The target is Protein NATD1 from Drosophilinae: MNYALGLGEERSYGTHIVIRHTRDRFYTDINEIRAELQYTIRDGVMTIRSTNVPKELGGHGIGKLLAKAALDYALLNGQFIVIKCRFVQYYIDKYEPQYAEYILK

The starting design is a 63-residue minibinder: DEEIRRIAKEILEEFLEIIEELKEKAPENEEARKALKEIREISREFVKTLEEEYGLDPVDLLQ

Here is the predicted structure of the unmutated complex.
């Protein structure tokens, strides 16, 4: 699954949604407006703490892209997942229940 | 280097595909569970190598 498959298929203004990450967040900046998902990693566990998509960036699936990026990174990095964020919990329950095996309570 | 980035991206995509396939089988298959554990360990070491030795970010490569 490639999160960047939207590249070149978005025509509204040629925008590509690029997800980047630092040690404590996944994010994208579009027209100087930031959407982000905050997390921590400790002892092999990624805790997803919050997802914030400003209203200006709503309706483009950015929250889903942030969640997918974080979940895939945790899987690739051999980590278990704790979800403290209602949006990501909803995303997993609705679209990606296969991640449930890696989620800790 | 574009060639290294391309190869690394392909390997990361393969890890995700294998992990996803094994996850689907793991509830009912002990061999799949063992393979999943092994693949995740190998993937973790690969990610560490990309980040620490090559300065490459898996999140960026997958886009």
């Amino acid at each position: 699954m490639n999160y960047a498959l939207g590249l070149g298929e978005e025509r509204s203004y040629g925008t590509h949604i690029v997800i980047r990450h630092t040690r404590d967040r996944f994010y994208t900046d579009i027209n100087e407006i930031r959407a982000e998902l905050q997390y921590t990693i400790r002892d092999g566990v990624m805790t997803i703490r919050s997802t914030n998509v400003p209203k200006e960036l709503g309706g483009h699936g950015i929250g889903k892209l942030l969640a997918k990026a974080a979940l895939d990174y945790a899987l690739l990095n051999g980590q278990f997942i704790v979800i403290k964020c209602r949006f990501v919990q909803y995303y997993i329950d609705k679209y990606e229940p296969q991640y449930a095996e890696y989620i800790l309570k | 280097d574009e060639e290294i980035r391309r190869i690394a991206k392909e390997i990361l995509e393969e890890f995700l595909e294998i992990i996803e396939e094994l996850k689907e089988k793991a509830p009912e298959n002990e061999e799949a569970r063992k393979a999943l554990k092994e693949i995740r360990e190998i993937s973790r070491e690969f990610v560490k190598t990309l980040e620490e030795e090559y300065g490459l970010d898996p999140v960026d490569l997958l886009q």

The site includes the target's helical residues D72, Y73, L75, L76, Q98 and Y102, met mainly by the binder's first two helices, and a loop-and-strand patch at I19, H21 and F26, met by its C-terminal end. Nothing here is measured; structures and binding effects are all computed. Each variant is built on the running best, and only improvements carry forward.

Problem: Does V59L confer improved recognition of the target?

Solution: No, predicted recognition worsens greatly. In helix 3, valine rests against target I19, H21, F26 and Y73, whereas leucine keeps only H21 and F26, suggesting a poor fit in shape. Binder K23 also loses a hydrogen bond to target Q98.

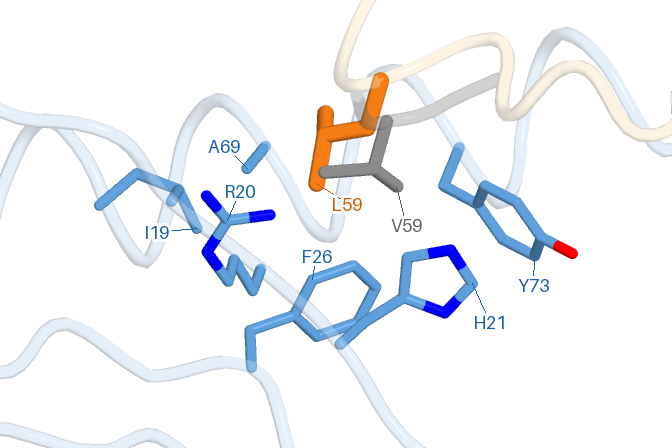
V59L, with the old side chain gray, the new one orange, and target residues including I19, H21, F26 and Y73 blue. Dashes in these pictures mark polar contacts in a single prediction; the text counts only contacts that most of the models share.

Problem: Would K9T make the binder better?

Solution: Probably not; predicted binding looks unchanged. Neither residue at this helix 1 position holds a lasting contact with the target.

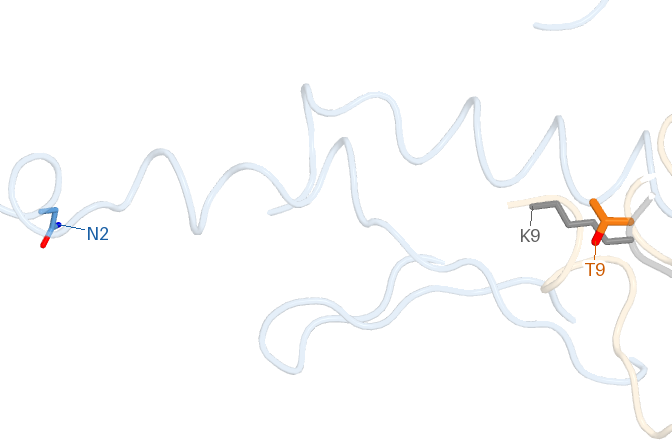
K9T with target N2.

Problem: Would P58G be a step backward for this binder?

Solution: Yes, modelled binding worsens sharply. Proline in helix 3 only grazes target Y73, yet with glycine the binder cannot be placed reliably. Proline's rigidity may help position this helix.

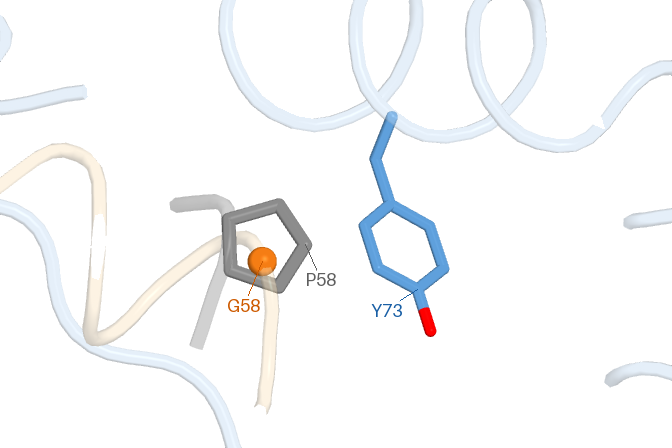
P58G with target Y73.

Problem: If the running best acquires R40V, which direction would binding move?

Solution: Far downward, the prediction says. From helix 2, arginine lies against target G78 and Y102 and hydrogen-bonds to the Q79 backbone. Valine leaves the binding arrangement uncertain, perhaps because it is too short to reach that loop.

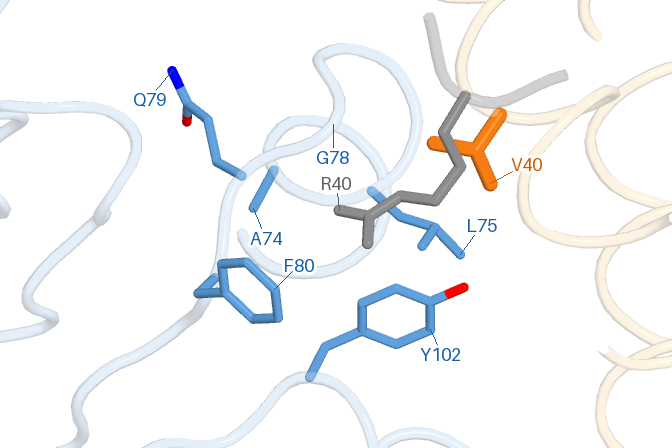
R40V with target G78, Q79, F80 and Y102.

Problem: Does Q63L improve recognition of the target?

Solution: No, computed recognition is much worse. The terminal glutamine contacts target V18 and I19 and hydrogen-bonds to the latter's backbone. Leucine retains only the packing against I19, so the polar amide probably matters.

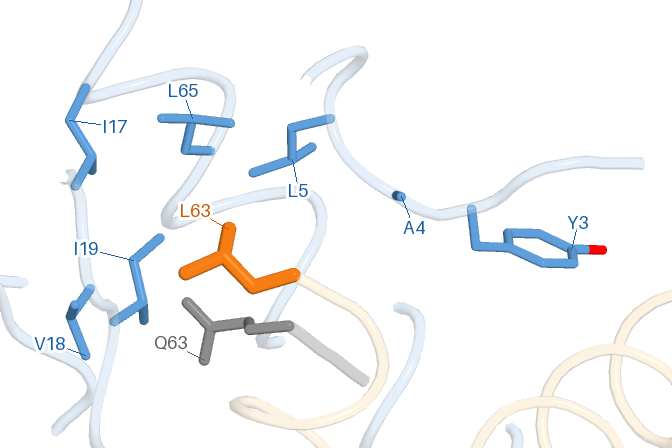
Q63L with target I17, V18 and I19.

Problem: Would L62G make the binder better?

Solution: Probably not; it is predicted to be far worse. Leucine merely brushes target L76, but the glycine variant has no dependable placement. Glycine may destabilize helix 3 or its packing within the binder.

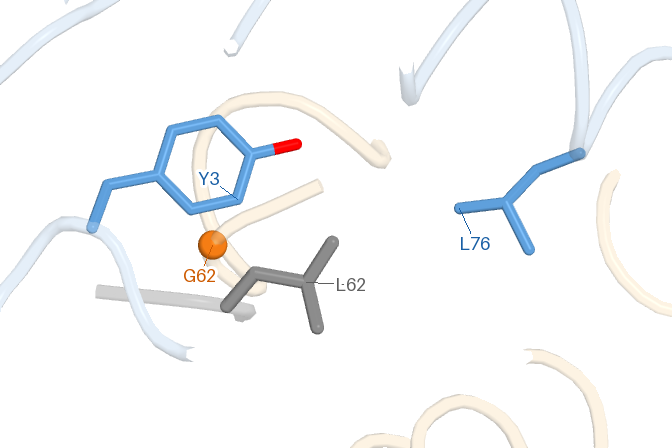
L62G laid onto the earlier design's pose, with target Y3 and L76.

Problem: Would E20F be a step backward?

Solution: No, it is a predicted step forward and joins the running best. Glutamate in helix 1 scarcely reaches target Q98, while phenylalanine settles against L75, Q98 and Y99. Covering this largely nonpolar patch seems to outweigh binder K23 losing its contacts with Q98.

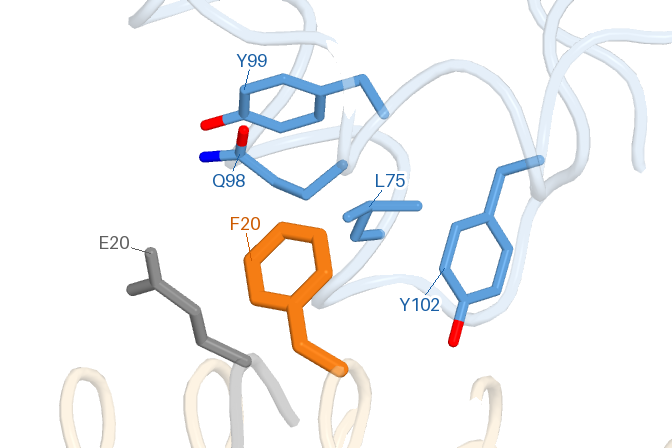
E20F with target L75, Q98, Y99 and Y102.

Problem: If the running best acquires L62F, where would binding go?

Solution: Downward, in the model. Phenylalanine meets target L76 more fully than leucine does, so the contacts do not explain the loss.

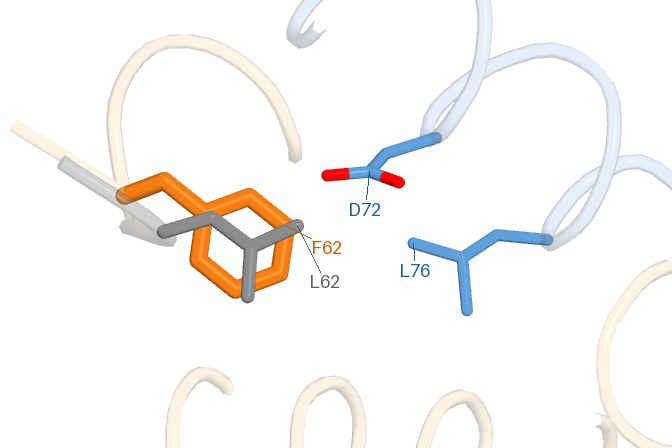
L62F with target D72 and L76.

Problem: Does E51F confer improved recognition?

Solution: No; predicted recognition is about the same. This helix 2 position trades a hydrogen bond to target Y73 for packing against it. Tyrosine offers both a hydroxyl and a ring, and either interaction appears to serve.

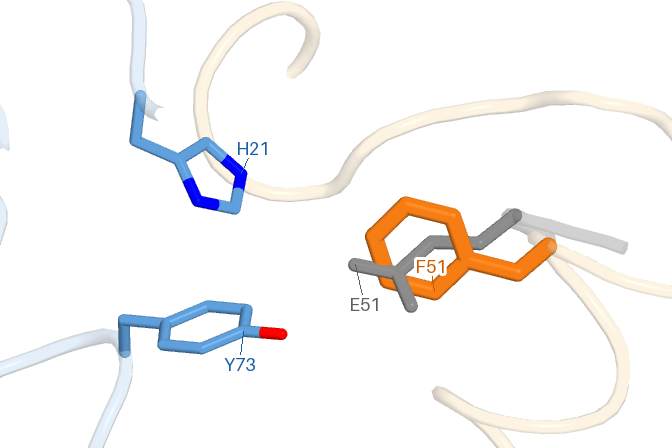
E51F with target H21 and Y73.

Problem: Would V59I make the binder better?

Solution: Probably not; computed binding looks unchanged. Isoleucine keeps valine's contacts with target I19, H21, F26 and Y73 and adds A69. Both residues branch at the beta carbon, which may be why they suit this spot better than leucine.

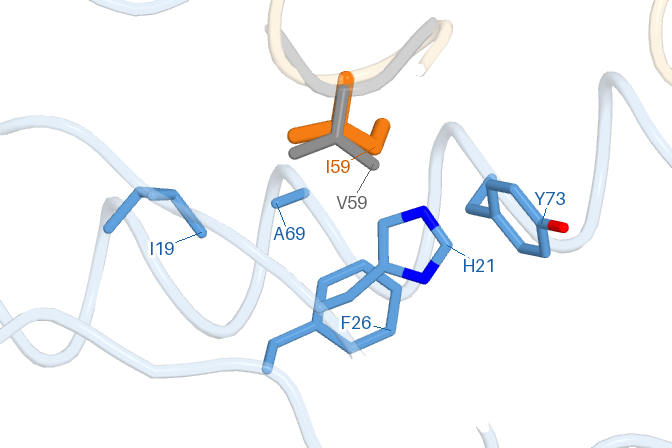
V59I with target I19, H21, F26, A69 and Y73.

Problem: Would L12M be a step backward?

Solution: No, the prediction is more like standing still. Both side chains reach from helix 1 to target L76, which apparently accepts either hydrophobic partner.

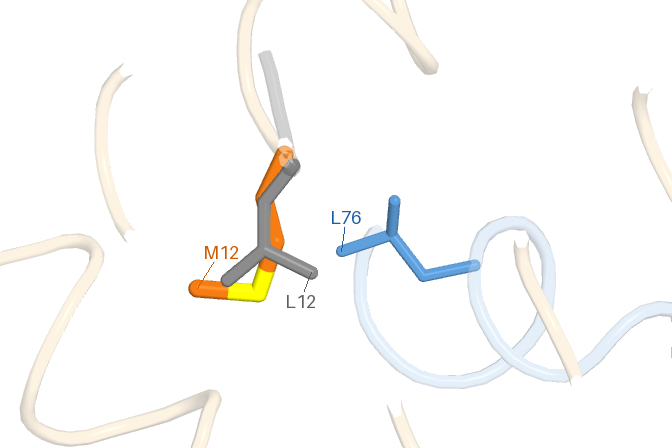
L12M with target L76.

Problem: If the running best acquires I19L, which direction would binding move?

Solution: Upward, by prediction, and the mutation is kept. In the running best, this helix 1 isoleucine leans on target Y102. Leucine instead packs against L75 while its backbone hydrogen-bonds to Y102, and binder V47 gains contact with target N77. The altered branching may seat the helix better.

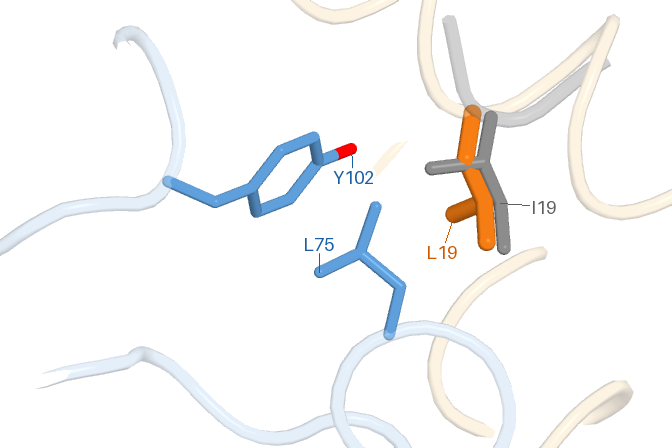
Binder I19L with target L75 and Y102.

Problem: Does D60E improve recognition of the target?

Solution: No; modelled recognition is essentially unaffected. Aspartate in helix 3 has no persistent target partner, and the longer glutamate only skims target I19.

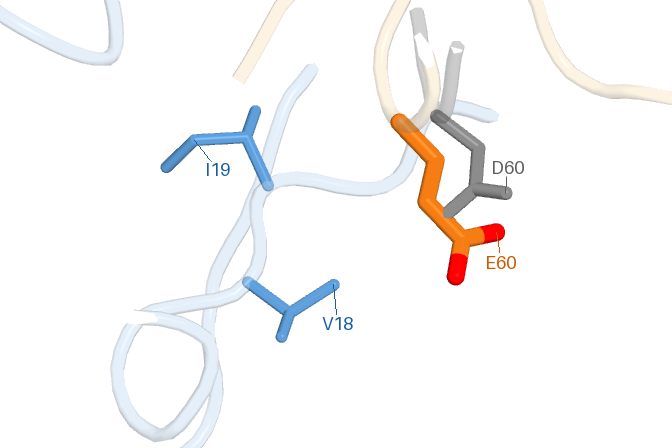
D60E with target V18 and I19.

Problem: Would F20Y make the binder better?

Solution: Probably not; predicted binding is worse. Tyrosine keeps target L75 and gains packing and a hydrogen bond with D72, but gives up Q98 and Y99. Binder L19 also loses its bond to target Y102. The hydroxyl's need for a polar partner may draw the ring out of place.

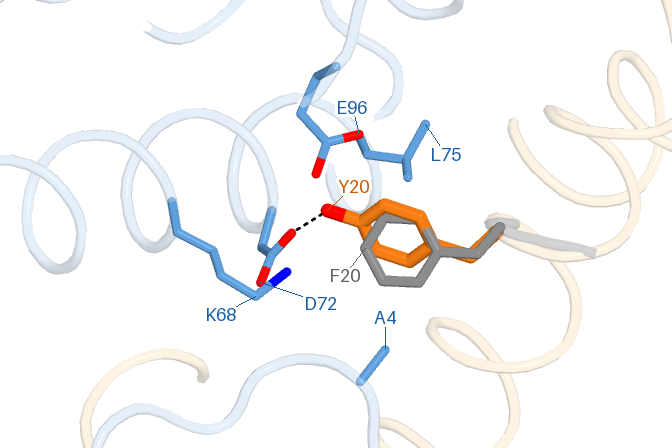
F20Y, the old binder laid onto the new pose, with target K68, D72, L75 and E96.

Problem: Would L16N be a step backward?

Solution: Yes, computed binding falls steeply. Leucine in helix 1 covers target D72 and L76. Asparagine hydrogen-bonds to D72 but loses that packing, and one polar bond seems a poor substitute for hydrophobic burial.

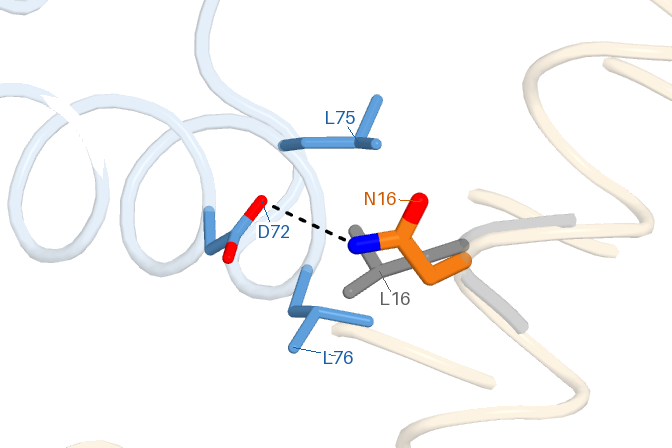
L16N with target D72, L75 and L76.

Problem: If the running best acquires R40K, where would binding go?

Solution: Probably nowhere; the prediction stays flat. Arginine now hydrogen-bonds to the backbone of target G78 and lies against G78 and F80, while lysine keeps only the G78 packing. Given the valine result, length or positive charge may count more than that bond.

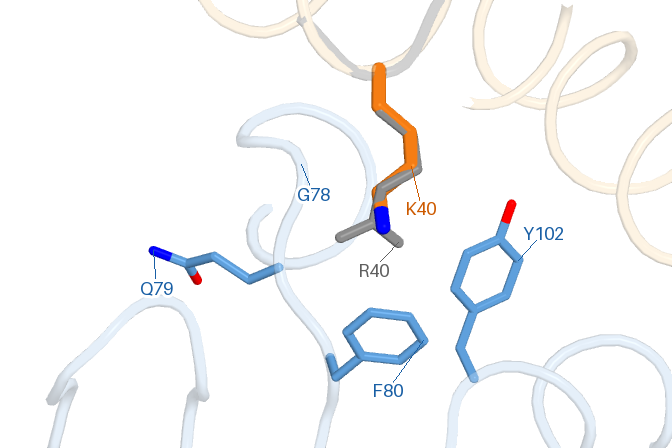
R40K with target G78, Q79, F80 and Y102.

Problem: Does E24P confer improved recognition?

Solution: Yes, predicted recognition improves, and the mutation carries forward. Glutamate makes no lasting contact, whereas proline, late in helix 1, rests against target E101. The new packing may help, as may removing a negative charge near that acidic residue.

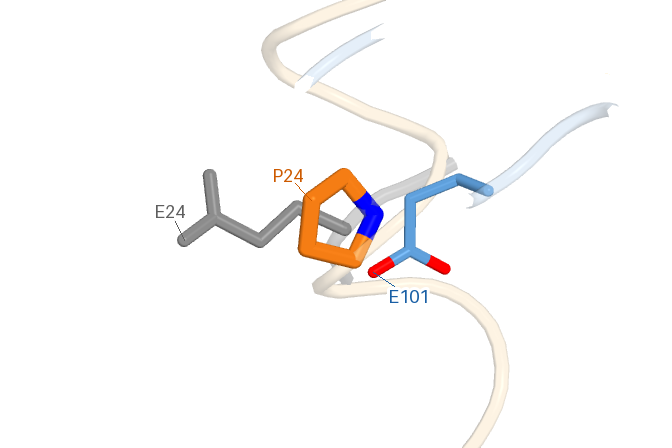
E24P with target E101.

Problem: Would L19E make the binder better?

Solution: Probably not; it is expected to bind worse. Glutamate keeps the backbone bond to target Y102 and adds one from its side chain, but loses leucine's packing against L75 and Y102. This surface seems to prefer a nonpolar partner.

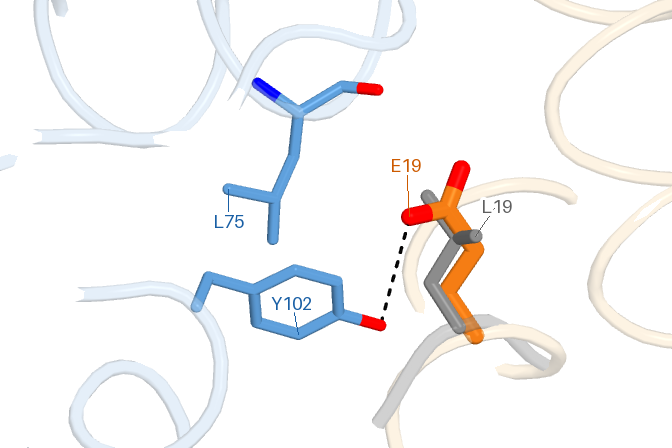
L19E with target L75 and Y102.

The best design overall carries I19L/E20F/E24P and is predicted to bind far better than the start, with a confidently modelled interface: DEEIRRIAKEILEEFLEILFELKPKAPENEEARKALKEIREISREFVKTLEEEYGLDPVDLLQ

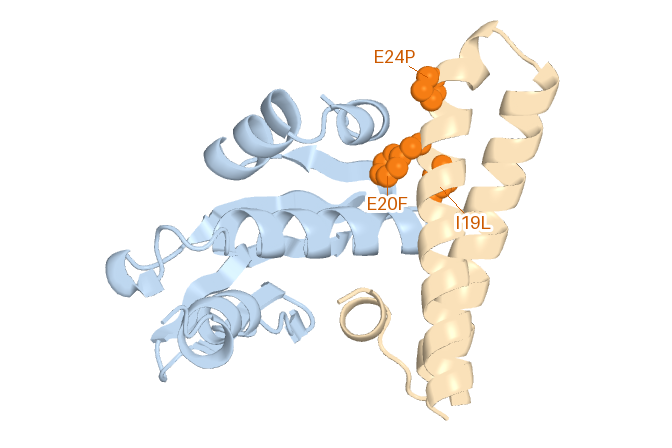
The final complex, with the target pale blue, the binder pale orange and the side chains of I19L/E20F/E24P as orange spheres.

The predictions favor a binder whose first helix lays a hydrophobic face over target L75, L76, Y99 and Y102. That means leucine or methionine at binder position 12, leucine at 16 and 19, and phenylalanine at 20, with proline at 24 against target E101. In helix 2 they favor a long, positive side chain at 40, beside target G78, and accept glutamate or phenylalanine at 51. Binder S43 and R44 hydrogen-bond to the backbone of target L76, though no variant tests them.

At the binder's C-terminal end, the predictions favor proline at 58, valine or isoleucine at 59, leucine at 62 and glutamine at 63. They disfavor glycine at 58 or 62, phenylalanine at 62, leucine at 59 or 63, and valine at 40. They also weigh against trading nonpolar packing for a hydrogen bond at 16, 19 or 20, where asparagine, glutamate and tyrosine respectively each gain a bond yet lower predicted binding.